# Editing a minibinder against a Tat pathway signal sequence domain protein

Target, a Tat pathway signal sequence domain protein from Caenispirillum salinarum: MRCKHLLAPVALCGALGVCLPAQAEEPARPVTVELNKLETAGGDCRVTWVLNNASSHDYDRLKLDIVAFDANGVVAKRLGAEMGPLPAEATRVKLFDLAGLTCQGISRLLLNGVLTCETGADAGADACATVPGTASRAAVPFIQ

Starting design, a 72-residue minibinder: QDYSGKGKFRVISEFDNDGKEVAYVRDEDGNLLFRYADGKAYYDPDYTEEEREENEEEIEEAIDYIEKYALK

This is the structural model for those sequences.
Amino acid sequence: MRCKHLLAPVALCGALGVCLPAQAEEPARPVTVELNKLETAGGDCRVTWVLNNASSHDYDRLKLDIVAFDANGVVAKRLGAEMGPLPAEATRVKLFDLAGLTCQGISRLLLNGVLTCETGADAGADACATVPGTASRAAVPFIQ
Amino acid sequence: QDYSGKGKFRVISEFDNDGKEVAYVRDEDGNLLFRYADGKAYYDPDYTEEEREENEEEIEEAIDYIEKYALK
């Protein structure tokens, strides 16, 4: 006997929390700094950084404290790297050459902190309250 | 795009063992042109006087950038 299913809907429209307004997902760190590439440049190492600003705030200055560790894991260099200006919702590429340090001589890079952060007049105080996120596409880690 | 934010020269600073910040200025090929600290430029020996004369305006702009931003 083939029963055609009764189309009695089981109304499971109980109090599902899915009717709450979806919270906008805010990035925990609206600025990201990607270690994109390391290239040998004579006795030096050329470092390519890709910066993404996912916020609505202009950064006039974003000077980073970056530490390079040598192949033995010992601190080899500490750098002041100005990444700004970095406009709202923009991506920028920065190249820096590390004096007297070959790319093979680097085991990792550390974002040690932010030396200077300045935003436009309309930016909230929170624009400089967080440290940028870090990522690496290179063979060398970029940690914090 | 201008990768240094100031024309054809790239600027980065380094902290020495005493914590003193020194700016390093390179060309687009990565050749060291000069270091800058304490209001004084220290030119690389391979950055010839002829090259410095040819790039006088760019050198002045780099020093202005260093004094206003890179070492502040």
């Amino acid at each position: 006997m083939r029963c055609k299913h009764l189309l009695a809907p089981v109304a499971l429209c109980g109090a599902l929390g899915v009717c709450l307004p979806a919270q906008a997902e805010e990035p925990a760190r609206p600025v990201t700094v990607e270690l994109n590439k390391l290239e040998t440049a004579g006795g030096d190492c050329r470092v390519t950084w890709v910066l993404n600003n996912a916020s609505s705030h202009d950064y006039d200055r974003l000077k980073l404290d970056i530490v390079a560790f040598d192949a033995n894991g010992v601190v080899a260099k500490r750098l002041g790297a100005e990444m700004g200006p970095l406009p709202a919702e923009a991506t920028r590429v920065k190249l820096f050459d590390l004096a007297g340090l070959t790319c093979q001589g680097i085991s990792r890079l550390l974002l040690n902190g932010v030396l200077t952060c300045e935003t436009g007049a309309d930016a909230g105080a929170d624009a400089c309250a967080t440290v940028p996120g870090t990522a690496s596409r290179a063979a060398v880690p970029f940690i914090q | 795009q201008d990768y240094s934010g100031k024309g054809k020269f790239r600027v980065i600073s380094e902290f020495d063992n005493d914590g003193k910040e020194v700016a390093y200025v390179r060309d687009e090929d990565g050749n060291l042109l000069f270091r800058y600290a304490d209001g004084k430029a220290y030119y690389d020996p391979d950055y010839t006087e002829e090259e410095r004369e040819e790039n006088e305006e760019e050198i002045e702009e780099a020093i202005d950038y260093i004094e206003k931003y890179a070492l502040k």

The site lay mainly on target strands, with hydrophobic L79, F96 and L115 among charged residues such as R46, K63, K77, R78 and D97. The binder's first strand paired with the target backbone at R78 and G80, and its helix reached R61 and K63. All structures and binding outcomes here were computed, and none was checked by experiment.

Each variant was built on and compared with the running best, initially the starting design.

## F to Y at position 15

Tyrosine here was predicted to impair binding. In the binder's first strand, F15 had paired with the backbone of target R78 and packed against R78, L79 and L115. The variant could not be placed reliably, suggesting that this largely nonpolar patch accommodated a hydroxyl poorly.

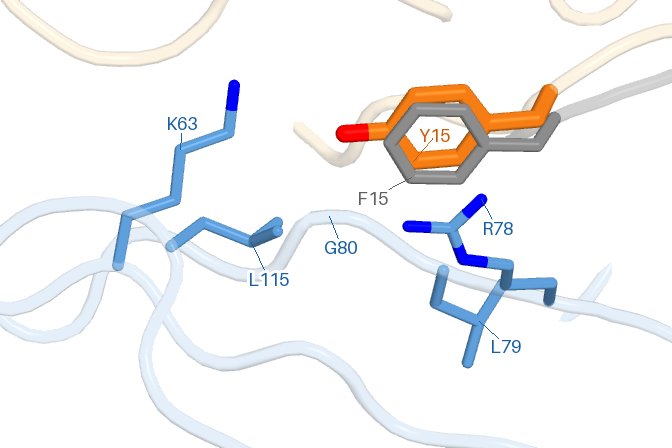
F to Y at position 15 near target R78, L79 and L115, with the old side chain gray, the new one orange and target residues blue. These views use one predicted model apiece and draw its polar contacts as dashes; some don't hold up in repeat predictions, and the text doesn't count them.

## Y to A at position 3

Predicted binding was essentially unchanged, and the edit was not kept. The binder's loop residue Y3 had no steady target contact, so there was probably little to lose. A3 grazed target K94, and binder R10 gained a salt bridge with target D97.

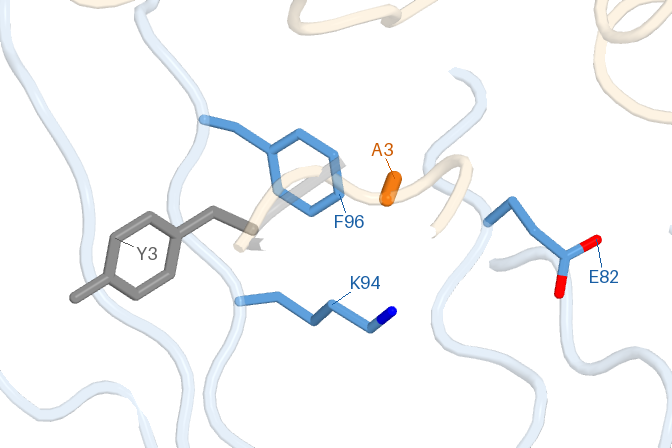
Y to A at position 3, with target E82, K94 and F96.

## I to W at position 12 and Y to F at position 24

Together these edits gave a predicted loss. Binder I12, in the first strand, had packed against target L79, A81 and F96, whereas W12 missed L79. In the second strand, Y24 had no steady contact and F24 only brushed target A99. The bulky tryptophan may have fitted poorly, but neither edit was tested alone.

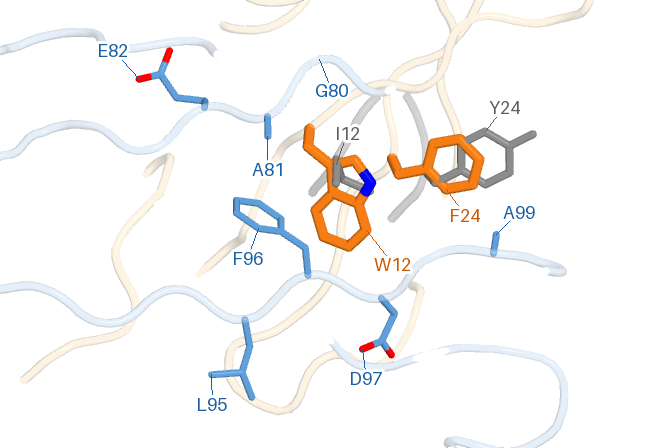
I to W at position 12 and Y to F at position 24, with target A81, F96 and A99.

## E to D at position 14 and E to W at position 28

This pair was predicted to impair binding severely, leaving no dependable pose. Binder E14, in the first strand, had formed a salt bridge with target K77 and packed against K77 and L79, while loop residue E28 only skimmed target R46. Aspartate may have been too short, though the tryptophan could also have been responsible.

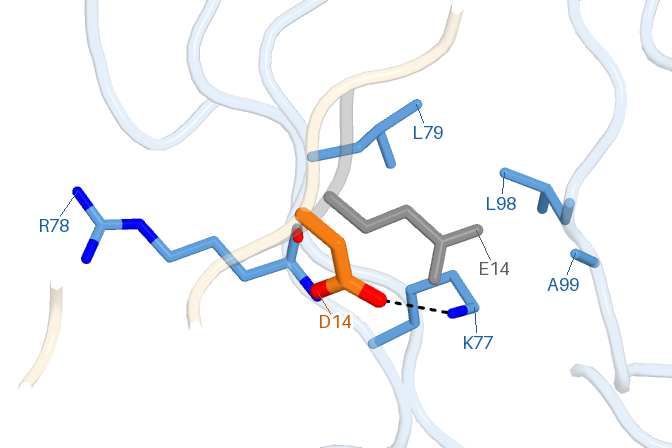
E to D at position 14, with target K77, R78 and L79.

## E to P at position 21

Proline brought a large predicted loss. Binder E21, in the second strand, had formed a salt bridge with target K63, and the variant's placement was uncertain. Proline removed the charge and may also have distorted the strand.

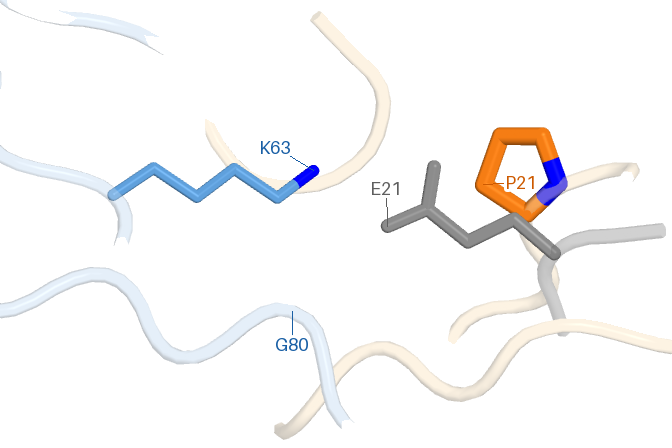
E to P at position 21, with target K63 and G80.

## E to D at position 21

With aspartate, predicted binding fell sharply and no trustworthy pose emerged. The negative charge remained, but on a side chain one carbon shorter. Binder E21's salt bridge with target K63 may therefore have depended on reach.

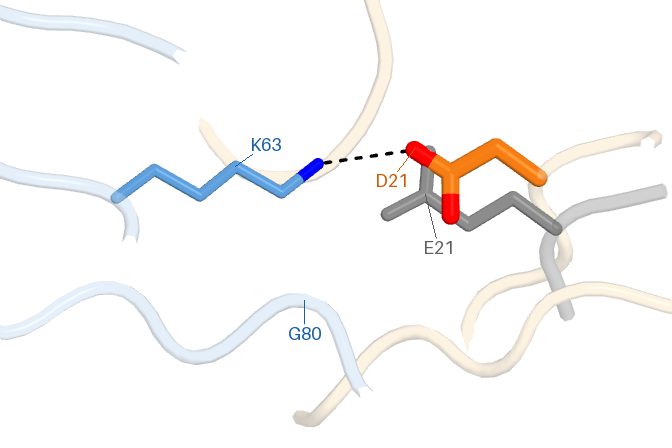
E to D at position 21, with target K63 and G80.

## R to V at position 10 and E to V at position 14

The valine pair produced a large predicted loss, without a reliable pose. Binder R10, in the first strand, had packed against target L95 while sitting near the like charge of R46. Any relief of that repulsion was apparently outweighed. Valine also could not replace binder E14's salt bridge with target K77, but the edits' effects could not be separated.

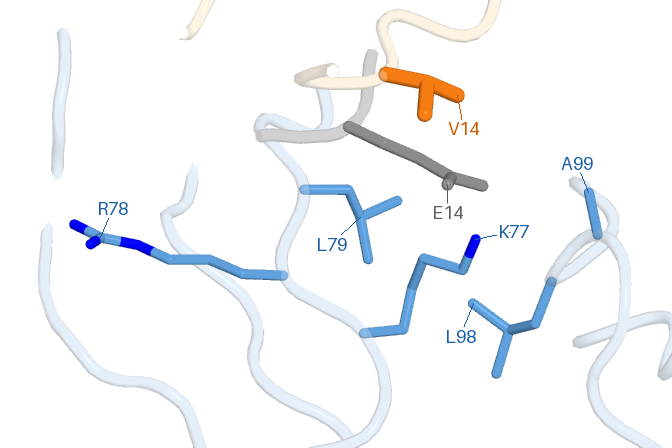
E to V at position 14, with target K77, R78 and L79.

## E to V at position 21

Valine was predicted to impair binding greatly, and the binding mode was unresolved. It generally suits strands but could not form a salt bridge with target K63. Taken with proline and aspartate, this suggested that the position needed both glutamate's charge and its length.

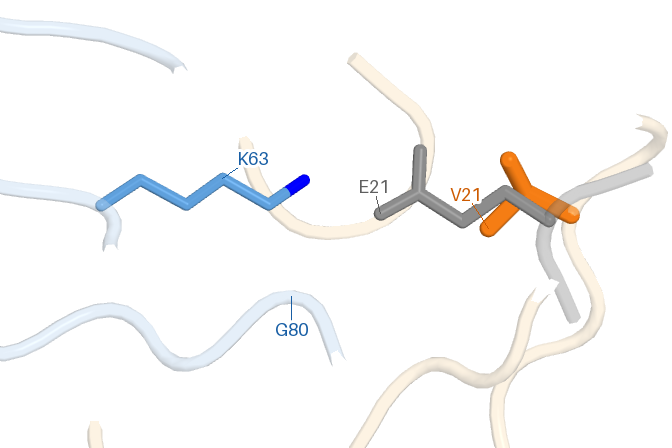
E to V at position 21, with target K63 and G80.

## R to Y at position 26

The variant showed a predicted loss. Binder R26, in the second strand, had formed a salt bridge with target D44 and packed against D97. Y26 made only glancing contact with target A99, so a neutral ring seemed a poor substitute for a cation beside these acidic residues.

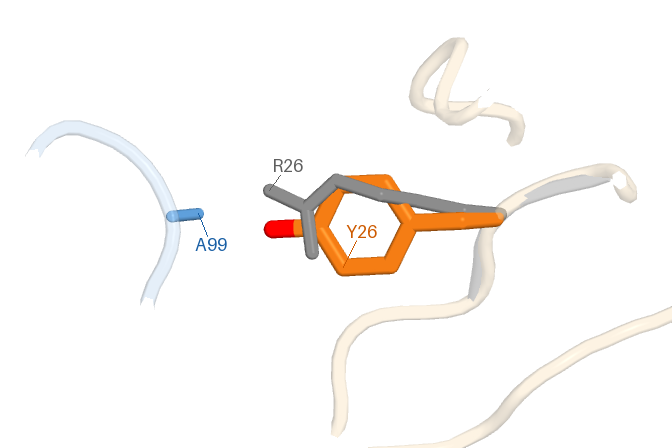
R to Y at position 26, with target A99.

## A to G at position 70

A large predicted loss followed, with no credible pose. Binder A70, in the helix, had hydrogen-bonded to target K63 through its backbone. Glycine can make the same bond, so the contact alone did not explain the result. Its flexibility may have loosened the helix.

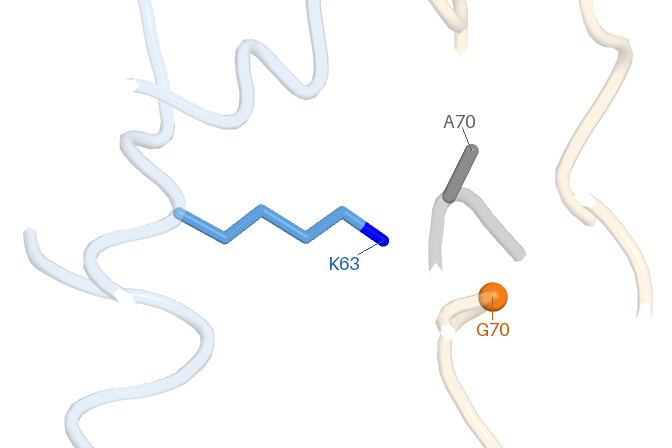
A to G at position 70, laid onto the earlier pose beside target K63.

## S to N at position 4

Asparagine was predicted to improve binding. The binder's loop residue S4 had no steady contact. N4 hydrogen-bonded to the backbone of target E82, packed against K94 and made a backbone-to-backbone bond with L95. Its longer polar side chain plausibly helped anchor the loop. This variant became the running best.

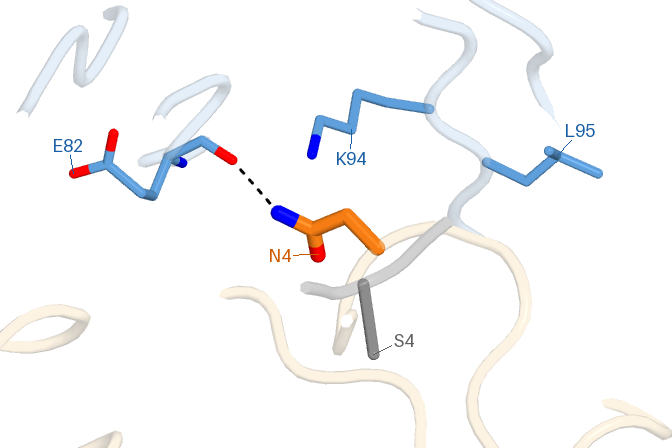
S to N at position 4, with target E82, K94 and L95.

## K to R at position 72

The outcome was a predicted loss. The binder's terminal K72 had a backbone hydrogen bond to target T116, which R72 kept while adding bonds to R61 and K63. However, binder N4 lost its bonds to target E82 and L95, which may have cost more than the new contacts supplied.

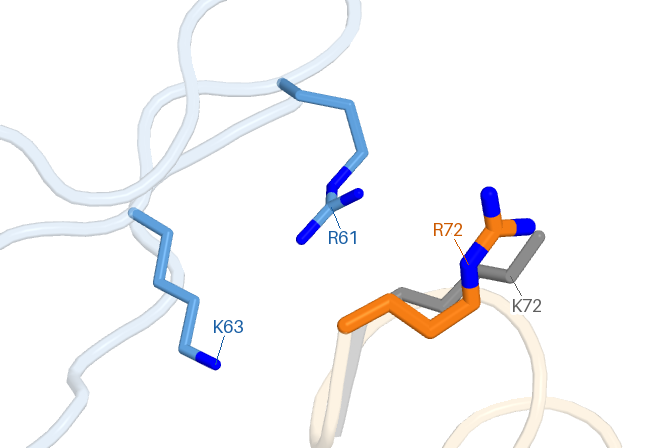
K to R at position 72, with target R61 and K63.

## G to D at position 19 and K to R at position 72

This combination gave a predicted gain. Binder G19, in the second strand, had no steady contact, whereas D19 formed a salt bridge with target R78. R72 simply retained the backbone bond to target T116. Because arginine alone had been unfavorable, aspartate was the likely source of the gain, although it was never tested separately.

The binder's N-terminal loop also rearranged. Its D2 took over the backbone pairing with target L95 from N4, and its Y3 engaged target R46. Meanwhile, binder N4 stopped packing against target K94, as did binder I12 against target A81. Both edits entered the running best.

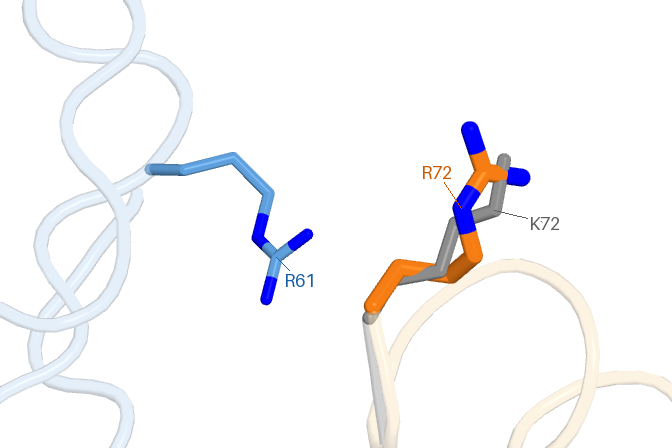
K to R at position 72, with target R61.

## Y to I at position 3

Isoleucine caused a steep predicted loss. By now, binder Y3 hydrogen-bonded to target R46 and D97 and packed against both and L95. I3 only packed against target V93 and L95, and the neighboring binder residues D2 and N4 lost their hydrogen bonds. Tyrosine had been dispensable in the starting design, but its ring and hydroxyl appeared to matter once the loop was engaged.

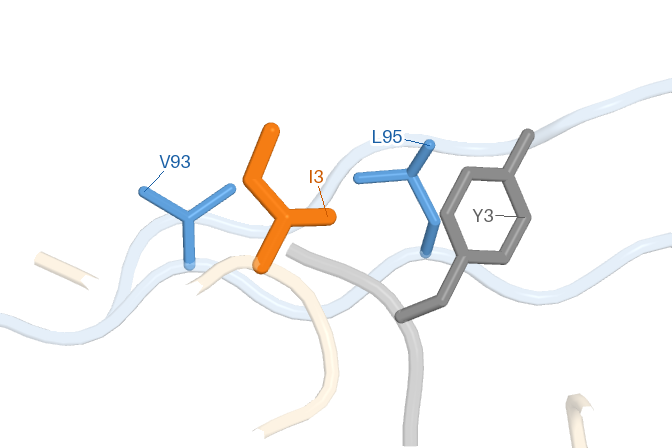
Y to I at position 3, with target V93 and L95.

## F to L at position 15

Leucine was predicted to impair binding substantially. Like F15, binder L15 paired with target R78 and packed against R78, L79 and L115, so the local contacts did not explain the loss. The flat ring may have filled the patch better. Elsewhere, some contacts were added, but binder Y3 lost hold of target D97.

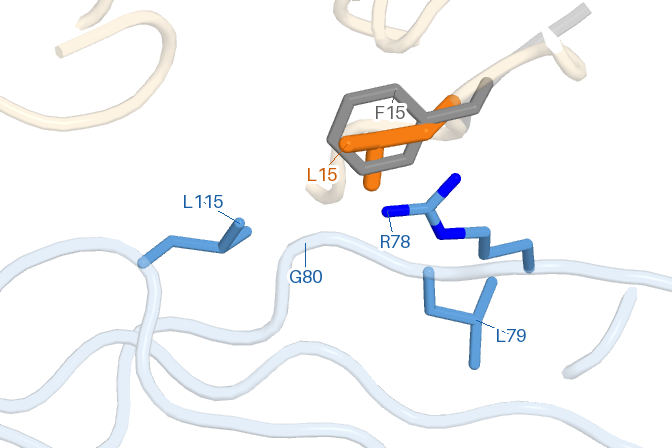
F to L at position 15, with target R78, L79 and L115.

## F to R at position 15 and G to Y at position 30

These edits led to a large predicted loss and no convincing pose. Arginine replaced the binder's nonpolar ring with a positive charge beside target R78, L79 and L115, a plausible mismatch. Loop residue G30 had only lightly touched target D44, but a bulky tyrosine there could also have contributed.

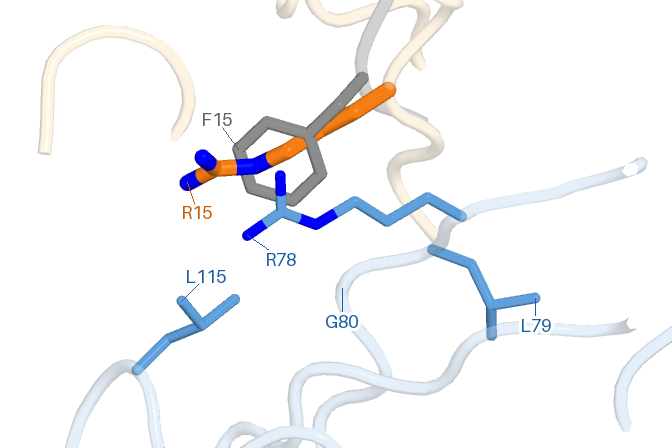
F to R at position 15, with target R78, L79 and L115.

## N to Y at position 4

Predicted binding dropped heavily with tyrosine. Binder N4 had hydrogen-bonded to target K94 and the E82 backbone, whereas Y4 merely brushed K94. Binder D2 and Y3 also lost contacts with target L95 and R46, respectively, suggesting that the large ring displaced the loop.

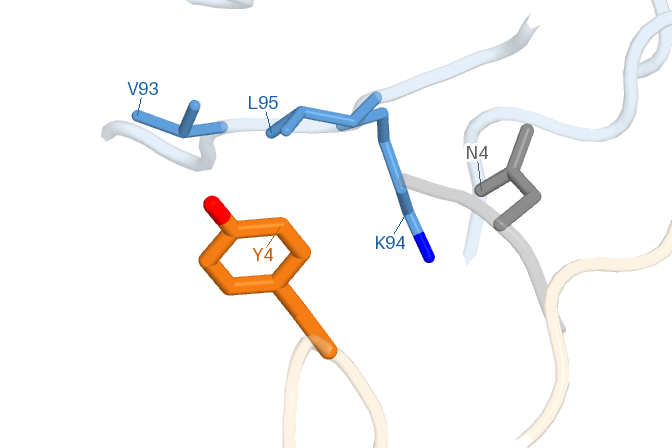
N to Y at position 4, with target V93, K94 and L95.

## R to H at position 35

Histidine yielded a predicted gain. Neither residue, in the binder's third strand, had a steady target contact. Binder S13 traded a hydrogen bond to target G80 for packing while keeping its backbone pairing, and binder Y3 stopped packing against target R46. These shifts did not explain the gain. The variant became the running best.

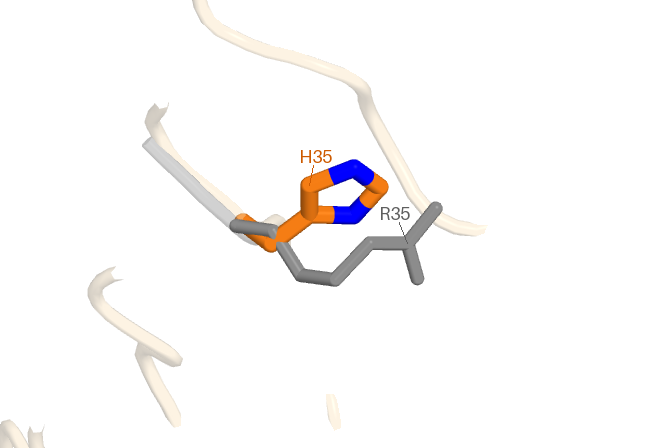
R to H at position 35, with no target residue close enough to be drawn.

## The final design

Overall best sequence: QDYNGKGKFRVISEFDNDDKEVAYVRDEDGNLLFHYADGKAYYDPDYTEEEREENEEEIEEAIDYIEKYALR

This design carried S to N at position 4, G to D at position 19, R to H at position 35 and K to R at position 72. It was predicted to bind far better than the starting design, with a confidently modelled interface.

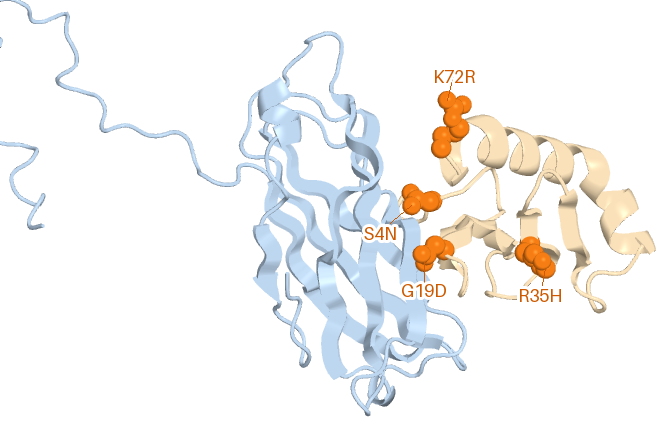
The final complex, with the target pale blue, the binder pale orange and side chains that differ from the start as orange spheres.

## What the target wants from a binder

The predictions favored a binder strand paired with target R78 and G80, with phenylalanine at position 15 against target L79 and L115. They also favored acids facing the target's basic residues: E21 for K63, probably D19 for R78 and, less certainly, E14 for K77. Binder I12 supplied packing against target F96, though its role was never isolated.

Around this core, the models preferred asparagine at position 4 for target E82 and K94, and tyrosine at position 3 for target R46 and D97 once that loop was engaged. They also preferred alanine to glycine at position 70. Histidine at position 35 was favored without an evident reason.

The predictions argued against shortening or neutralizing binder E21, replacing F15 even with similar residues, and putting tyrosine at position 4 or, in the starting design, position 26.